# Nanobody designs against a bacterial CENP-V/GFA domain-containing protein

Target sequence: MSEHMVTCLCKKVEFSFELEKKEFAACHCKMCRNWGGGPLMSILNTSNVSFVKDSSIKRYNSSNWAERGFCSECGTHLFYKFKGKELYHIPLGLLASDEGFKFDIQFFIDKSSDLYSFKEETKCLTEKEIFEMFS

Starting nanobody, numbered sequentially along the chain: QVQLVEYGGGSVQAGGYLRLSCVASGSTSRIFGMGWYRQAPGKERELVASISIYGITKYADSVKGRFTISRDNAKNTVYLQMNSLKPEDTAVYYCAASTRFFGPPDYWGQGTQVTVSS

Every structure and outcome described here is a model prediction, not an experimental result.

## F101M

In the starting binder, F101 of CDR3 lay against target L44, F82, H89 and F107. Replacing it with methionine was predicted to weaken binding. M101 kept only H89 and F107, and new CDR1 contacts did not compensate. In this loop, the flexible chain probably covered the patch less well than the ring.

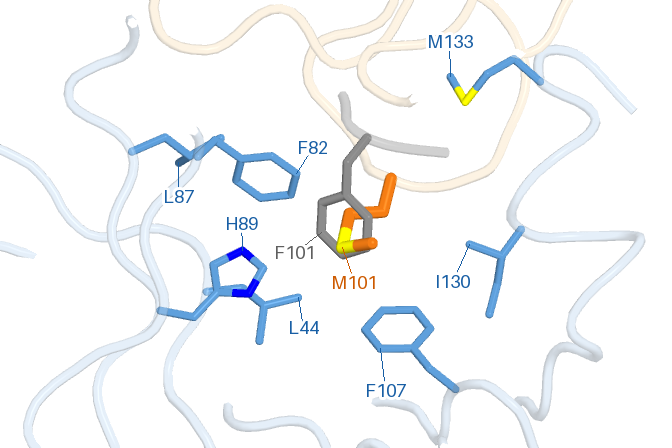
F101M near target L44, F82, H89 and F107, with the old side chain gray, the new one orange and target residues blue. Each close-up shows one of several predicted models, with close polar atoms joined by dashes; only those that persist from model to model count as bonds in the text.

## F32W/F101T

F101 became threonine, while CDR1's F32, which touched target F82, K85 and L87, became tryptophan. With both in place, the binder appeared to fall far behind the running best. The model could not place it reliably. Crowding at 32 or lost hydrophobic surface at 101 could have been responsible.

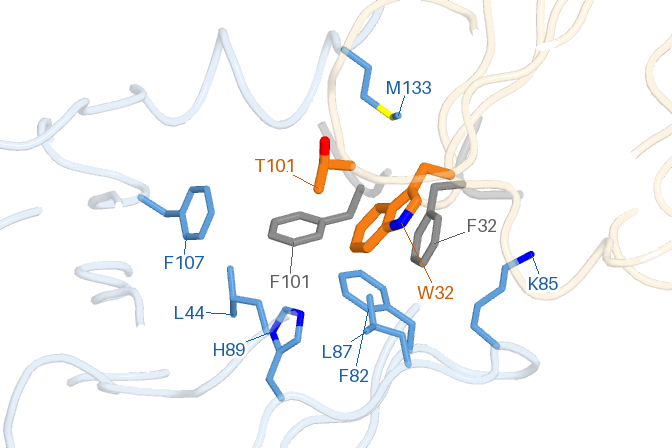
F32W/F101T laid onto the earlier pose, near target F82, K85, L87 and F107.

## F32Y/I56V

Here F32 gained a hydroxyl, and CDR2's I56, which rested on target F131 and E132, was shortened. The pair was predicted to strengthen binding and became the running best. Y32 kept F82 and L87 and hydrogen-bonded to target H89, while V56 retained its neighbors. Backbone hydrogen bonds also appeared, including one between binder S29 and target E86. Tyrosine plausibly suited a greasy patch bordered by histidine, though neither change was tried alone.

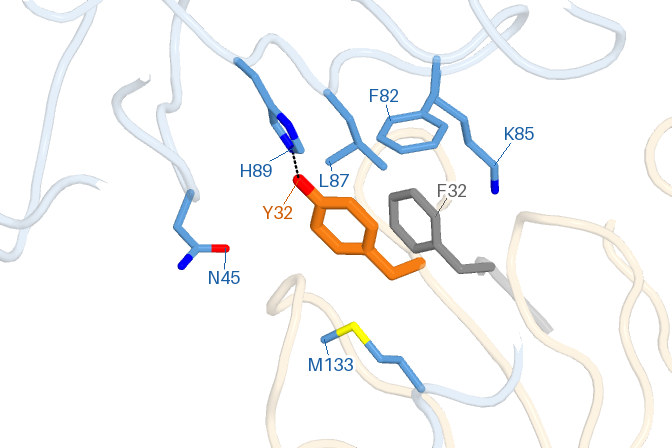
F32Y among target F82, K85, L87 and H89.

## I53A

Binder I53, in CDR2, leaned on target F82. Trimming it to alanine was expected to leave the binder trailing the running best. A53 still reached F82, so the contacts did not explain the drop, although a methyl group presumably buried less of that ring.

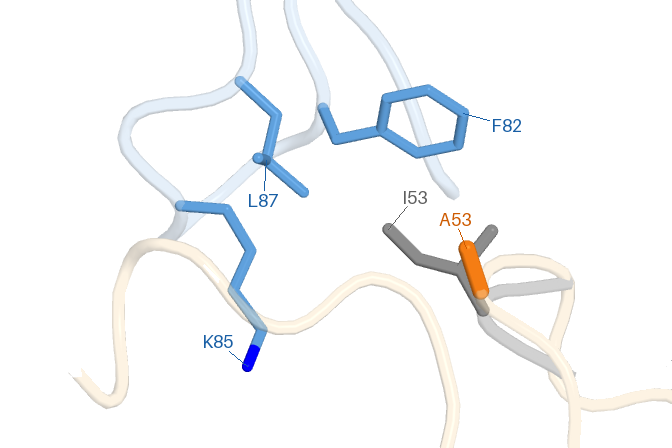
I53A beside target F82, K85 and L87.

## Y54S/F101V

CDR2's Y54 sat among target W65, F82, I130 and F131, while F101 now touched target N45 and M133 as well as its original patch. Serine and valine at these positions were predicted to come out far behind the running best. No dependable pose emerged. Removing both rings probably cost too much hydrophobic packing, but their shares could not be separated.

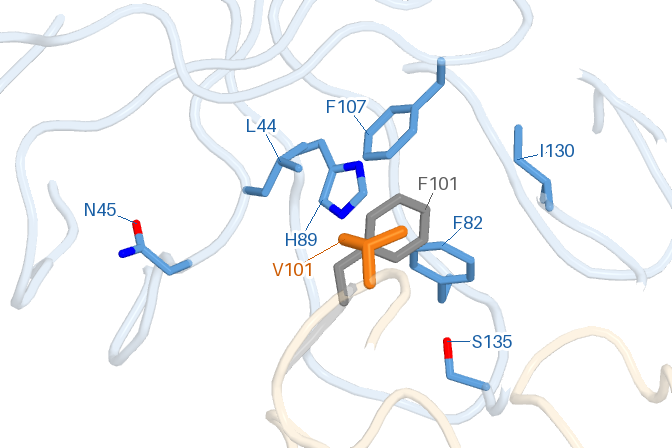
F101V near target L44, F82, H89 and F107.

## S29M

In CDR1, S29 lay against target E86, and their backbones were hydrogen-bonded. With methionine there, the modelled binder badly underperformed the running best. M29 still touched E86, but the backbone bond was gone, as were those from binder I31 to target K85 and binder F101 to target N45. The larger side chain may have pulled the loop out of register.

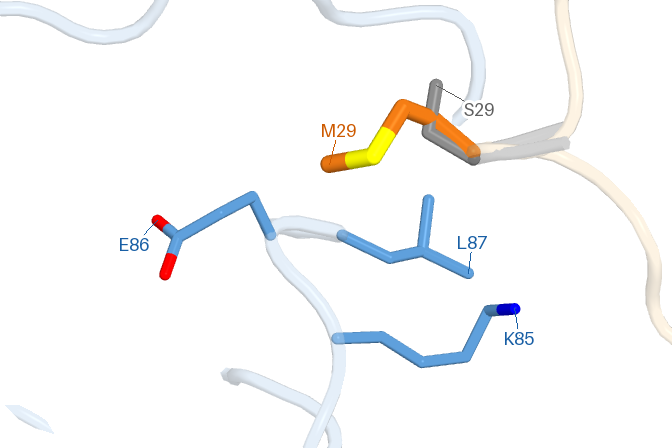
S29M near target K85, E86 and L87, with the old binder laid onto the new pose.

## Y32W/G33R

These changes fell on neighbors in CDR1: Y32, with its hydrogen bond to target H89, and G33, which only grazed target F134. In the computational screen, they weakened binding severely. The binding mode was left uncertain. Tryptophan lacked the hydroxyl, and arginine put bulk and charge where there had been no side chain, so either might have been at fault.

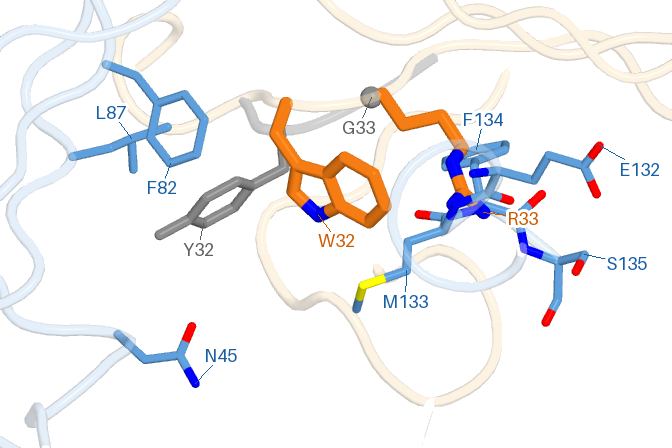
Y32W/G33R laid onto the earlier pose, near target F82, L87, M133 and F134.

## S98I

Binder S98, in CDR3, rested on target F134. Isoleucine was judged likely to benefit binding, and this design became the running best. I98 stayed on F134, binder Y32 and S52 picked up target M133, and binder I53 regained target K85, though binder F102 lost target I105. A branched hydrocarbon probably complemented the phenyl ring better than a small hydroxyl had.

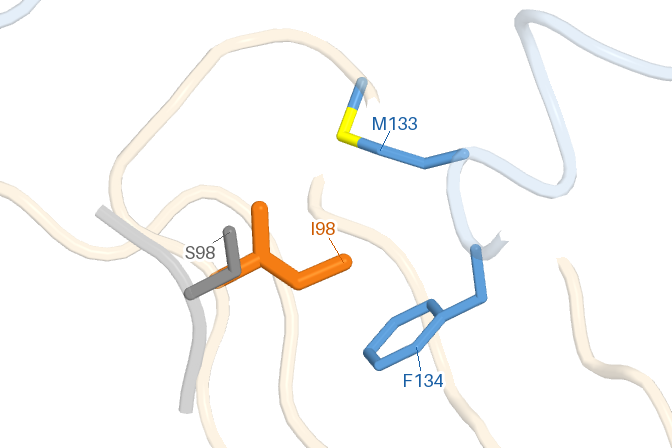
S98I beside target M133 and F134.

## M34L/Y54W

CDR1's M34 only brushed target F134, whereas binder Y54 now touched target W65, F82, I130, F131 and M133. Leucine and tryptophan in their places were predicted to weaken binding sharply. Both kept the same partners, so the contacts offered no explanation. The indole may have fitted awkwardly, or L34 may have disturbed the nanobody's core.

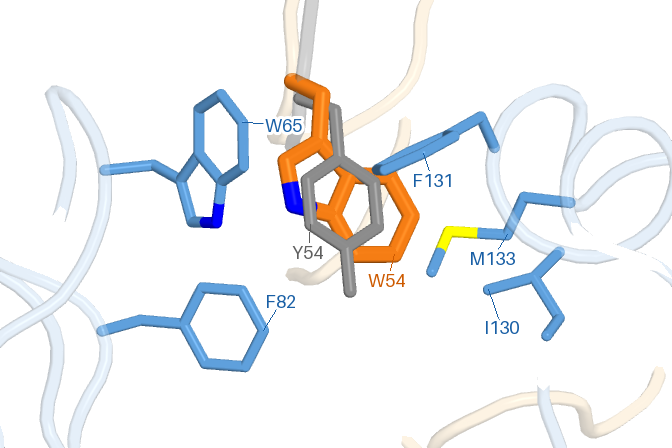
Y54W among target W65, F82, I130, F131 and M133.

## S52K

In CDR2, S52 hydrogen-bonded to the backbone of target F131 and touched M133. With lysine there, the binder was expected to lag far behind the running best. K52 lost both interactions and lay on F134, and several CDR1 contacts disappeared despite gains elsewhere. The long, charged chain seemed unable to replace a short hydroxyl close to the target backbone.

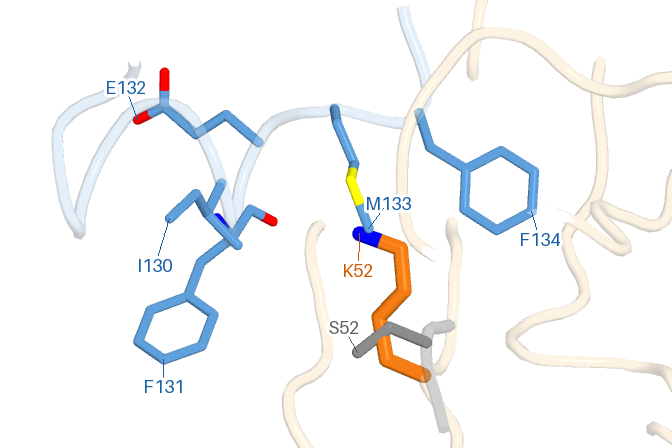
S52K near target F131, M133 and F134.

## S29I/K58R

This design changed S29, the backbone partner of target E86, and CDR2's K58, which touched target E132 and hydrogen-bonded to the backbone of F134. It was predicted to finish well behind the running best, by a large margin. Its placement on the target was unresolved. The result echoed S29M, suggesting that bulk at 29 was unwelcome, but arginine could also have contributed.

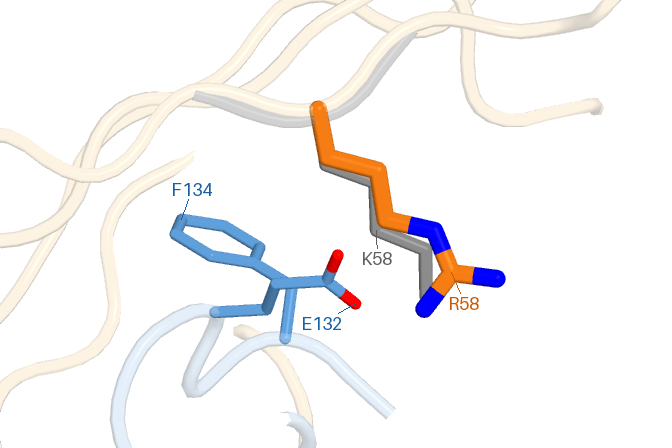
K58R laid onto the earlier pose, near target E132 and F134.

## S52T

Next, binder S52, still bonded to the target's F131 backbone, became threonine. The modelled design appeared to roughly match the running best and was not carried forward. T52 kept that bond and the M133 contact, adding target E132 and F134. Keeping a short hydroxyl seemed to matter more than gaining neighbors.

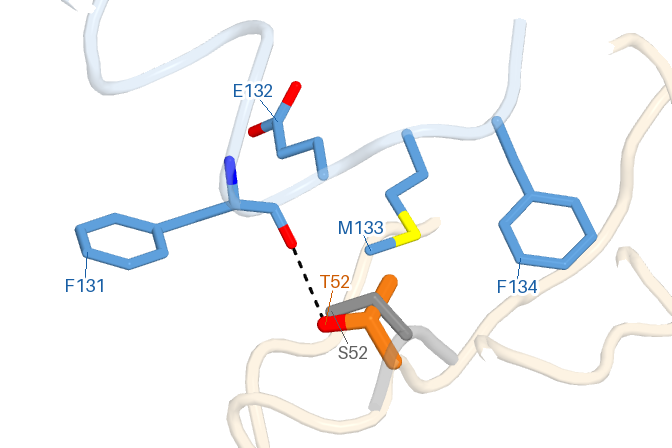
S52T beside target F131, E132, M133 and F134.

## T28L/Y54I

CDR1's T28 made a backbone hydrogen bond to target K85, and binder Y54 occupied the largely aromatic cluster around target F82. Changing them to leucine and isoleucine was predicted to weaken binding greatly. L28 kept its bond, but I54 touched only W65, and binder S52 lost its bond to target F131. Isoleucine was probably too short to span the cluster, though it was not tested alone.

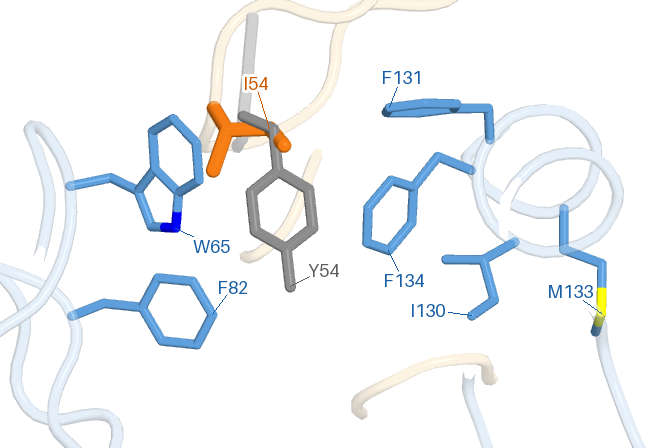
Y54I near target W65, F82, I130, F131 and M133.

## I31Y

Binder I31, in CDR1, bonded to target K85 through its backbone. Tyrosine was rated as likely detrimental to binding, relative to the running best. Y31 hydrogen-bonded to K85 and lay along it, while binder I53 lost its contact there. The ring may simply have displaced a useful interaction.

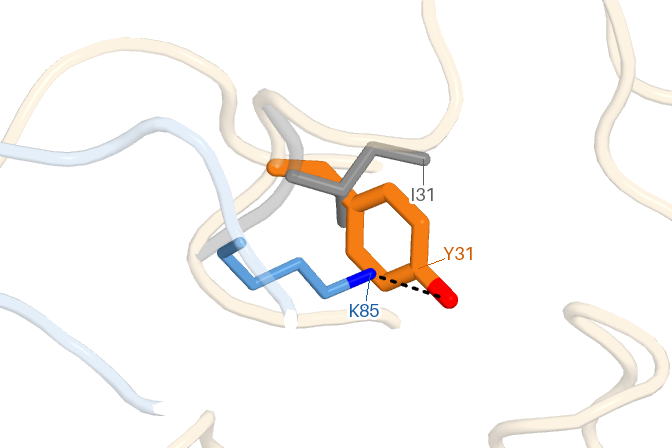
I31Y beside target K85.

## F101M/F102G

At this stage, binder F101 touched target L44, N45, F82, H89, F107, I130 and M133, and its CDR3 neighbor F102 touched L125, M133 and S135. Methionine and glycine here were predicted to strengthen binding, giving a new running best. M101 touched just F107 and I130, and the G102 backbone hydrogen-bonded to target K123. Binder Y37 and L47 engaged target S135, and binder K58 formed a salt bridge with target E132.

F101M alone had been unfavorable in the starting design, so context evidently mattered. Glycine may have let the loop resettle, although those gains at S135 and E132 had also appeared with S52T, without a predicted benefit.

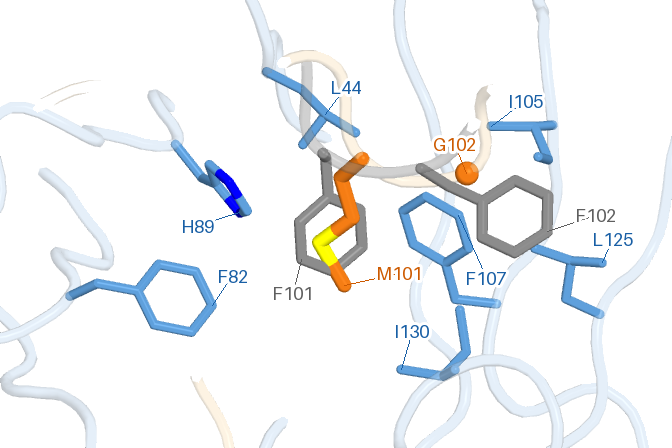
F101M/F102G near target F82, F107, L125 and I130.

## G35M/S50L

CDR1's G35 skimmed target F134, and CDR2's S50 sat against the same ring. With methionine and leucine included, the binder was expected to underperform the running best by a wide margin. M35 found no steady partner, L50 lay on target E132 and M133 instead, and binder S29 lost its backbone bond to target E86. The added bulk probably crowded the space for F134 and shifted the binder.

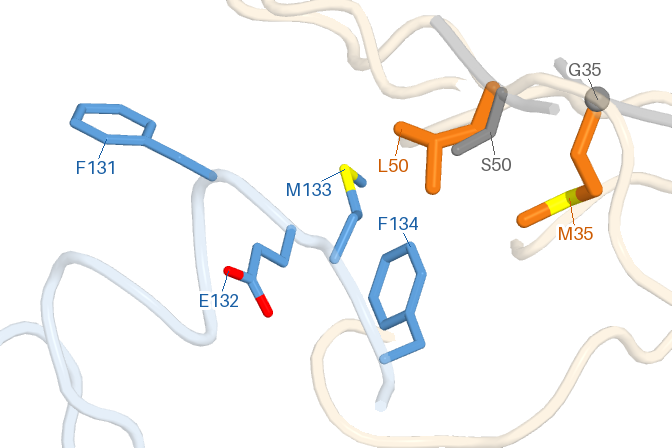
G35M/S50L near target E132, M133 and F134.

## G33M/R100H

Binder G33 lay at the fringe of target M133 and F134, while CDR3's R100 formed a salt bridge with target E20 and touched N45. Methionine and histidine were predicted to leave the design far behind the running best. M33 touched M133 and H100 kept N45, but the salt bridge vanished, along with binder Y37's and K58's hydrogen bonds to the target's C-terminal backbone. Lost charge, crowding at 33, or both could have been responsible.

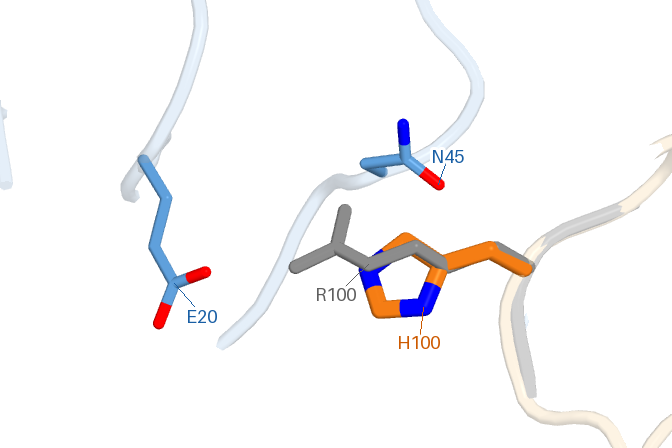
R100H beside target E20 and N45.

## The overall best design

The best design carried F32Y/I56V/S98I/F101M/F102G. It was predicted to bind far better than the starting nanobody, with a confidently modelled interface.

Final sequence: QVQLVEYGGGSVQAGGYLRLSCVASGSTSRIYGMGWYRQAPGKERELVASISIYGVTKYADSVKGRFTISRDNAKNTVYLQMNSLKPEDTAVYYCAAITRMGGPPDYWGQGTQVTVSS

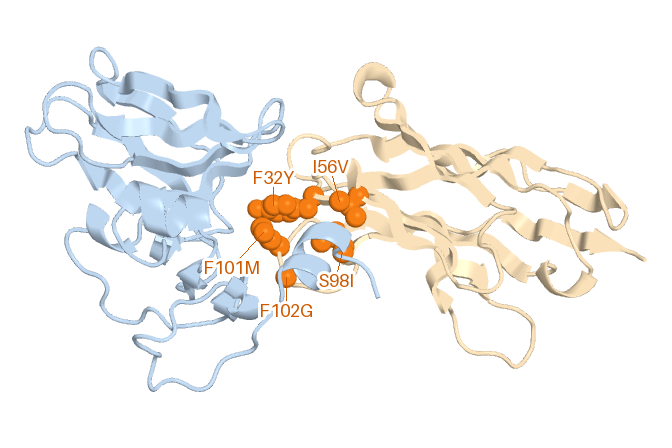
The final complex, with the target pale blue, the binder pale orange and side chains that differ from the start as orange spheres.

## What this target wants from a binder

The predictions favored hydrophobic packing on two neighboring target surfaces. Around target F82, this meant binder Y54 spanning the aromatic cluster, isoleucine at 53, and Y32 offering a hydroxyl to target H89. At target F134, it meant isoleucine at binder 98, supported by Y37, L47 and P105, with small residues left at 33, 35 and 50.

The favored polar contacts were serine or threonine at binder 52 for the target's F131 backbone, and a CDR1 backbone paired with target K85 and E86, with serine at 29. Binder K58 and R100 met target E132 and E20, though their individual value was not isolated. Methionine at 101 was favored only in the later design that had glycine at 102.

The predictions argued against bulk at binder 29, lysine at 52, tyrosine at 31 and alanine at 53. Tryptophan at 32, replacing Y54 and enlarging 33, 35 or 50 also looked risky, but were only tried alongside other changes.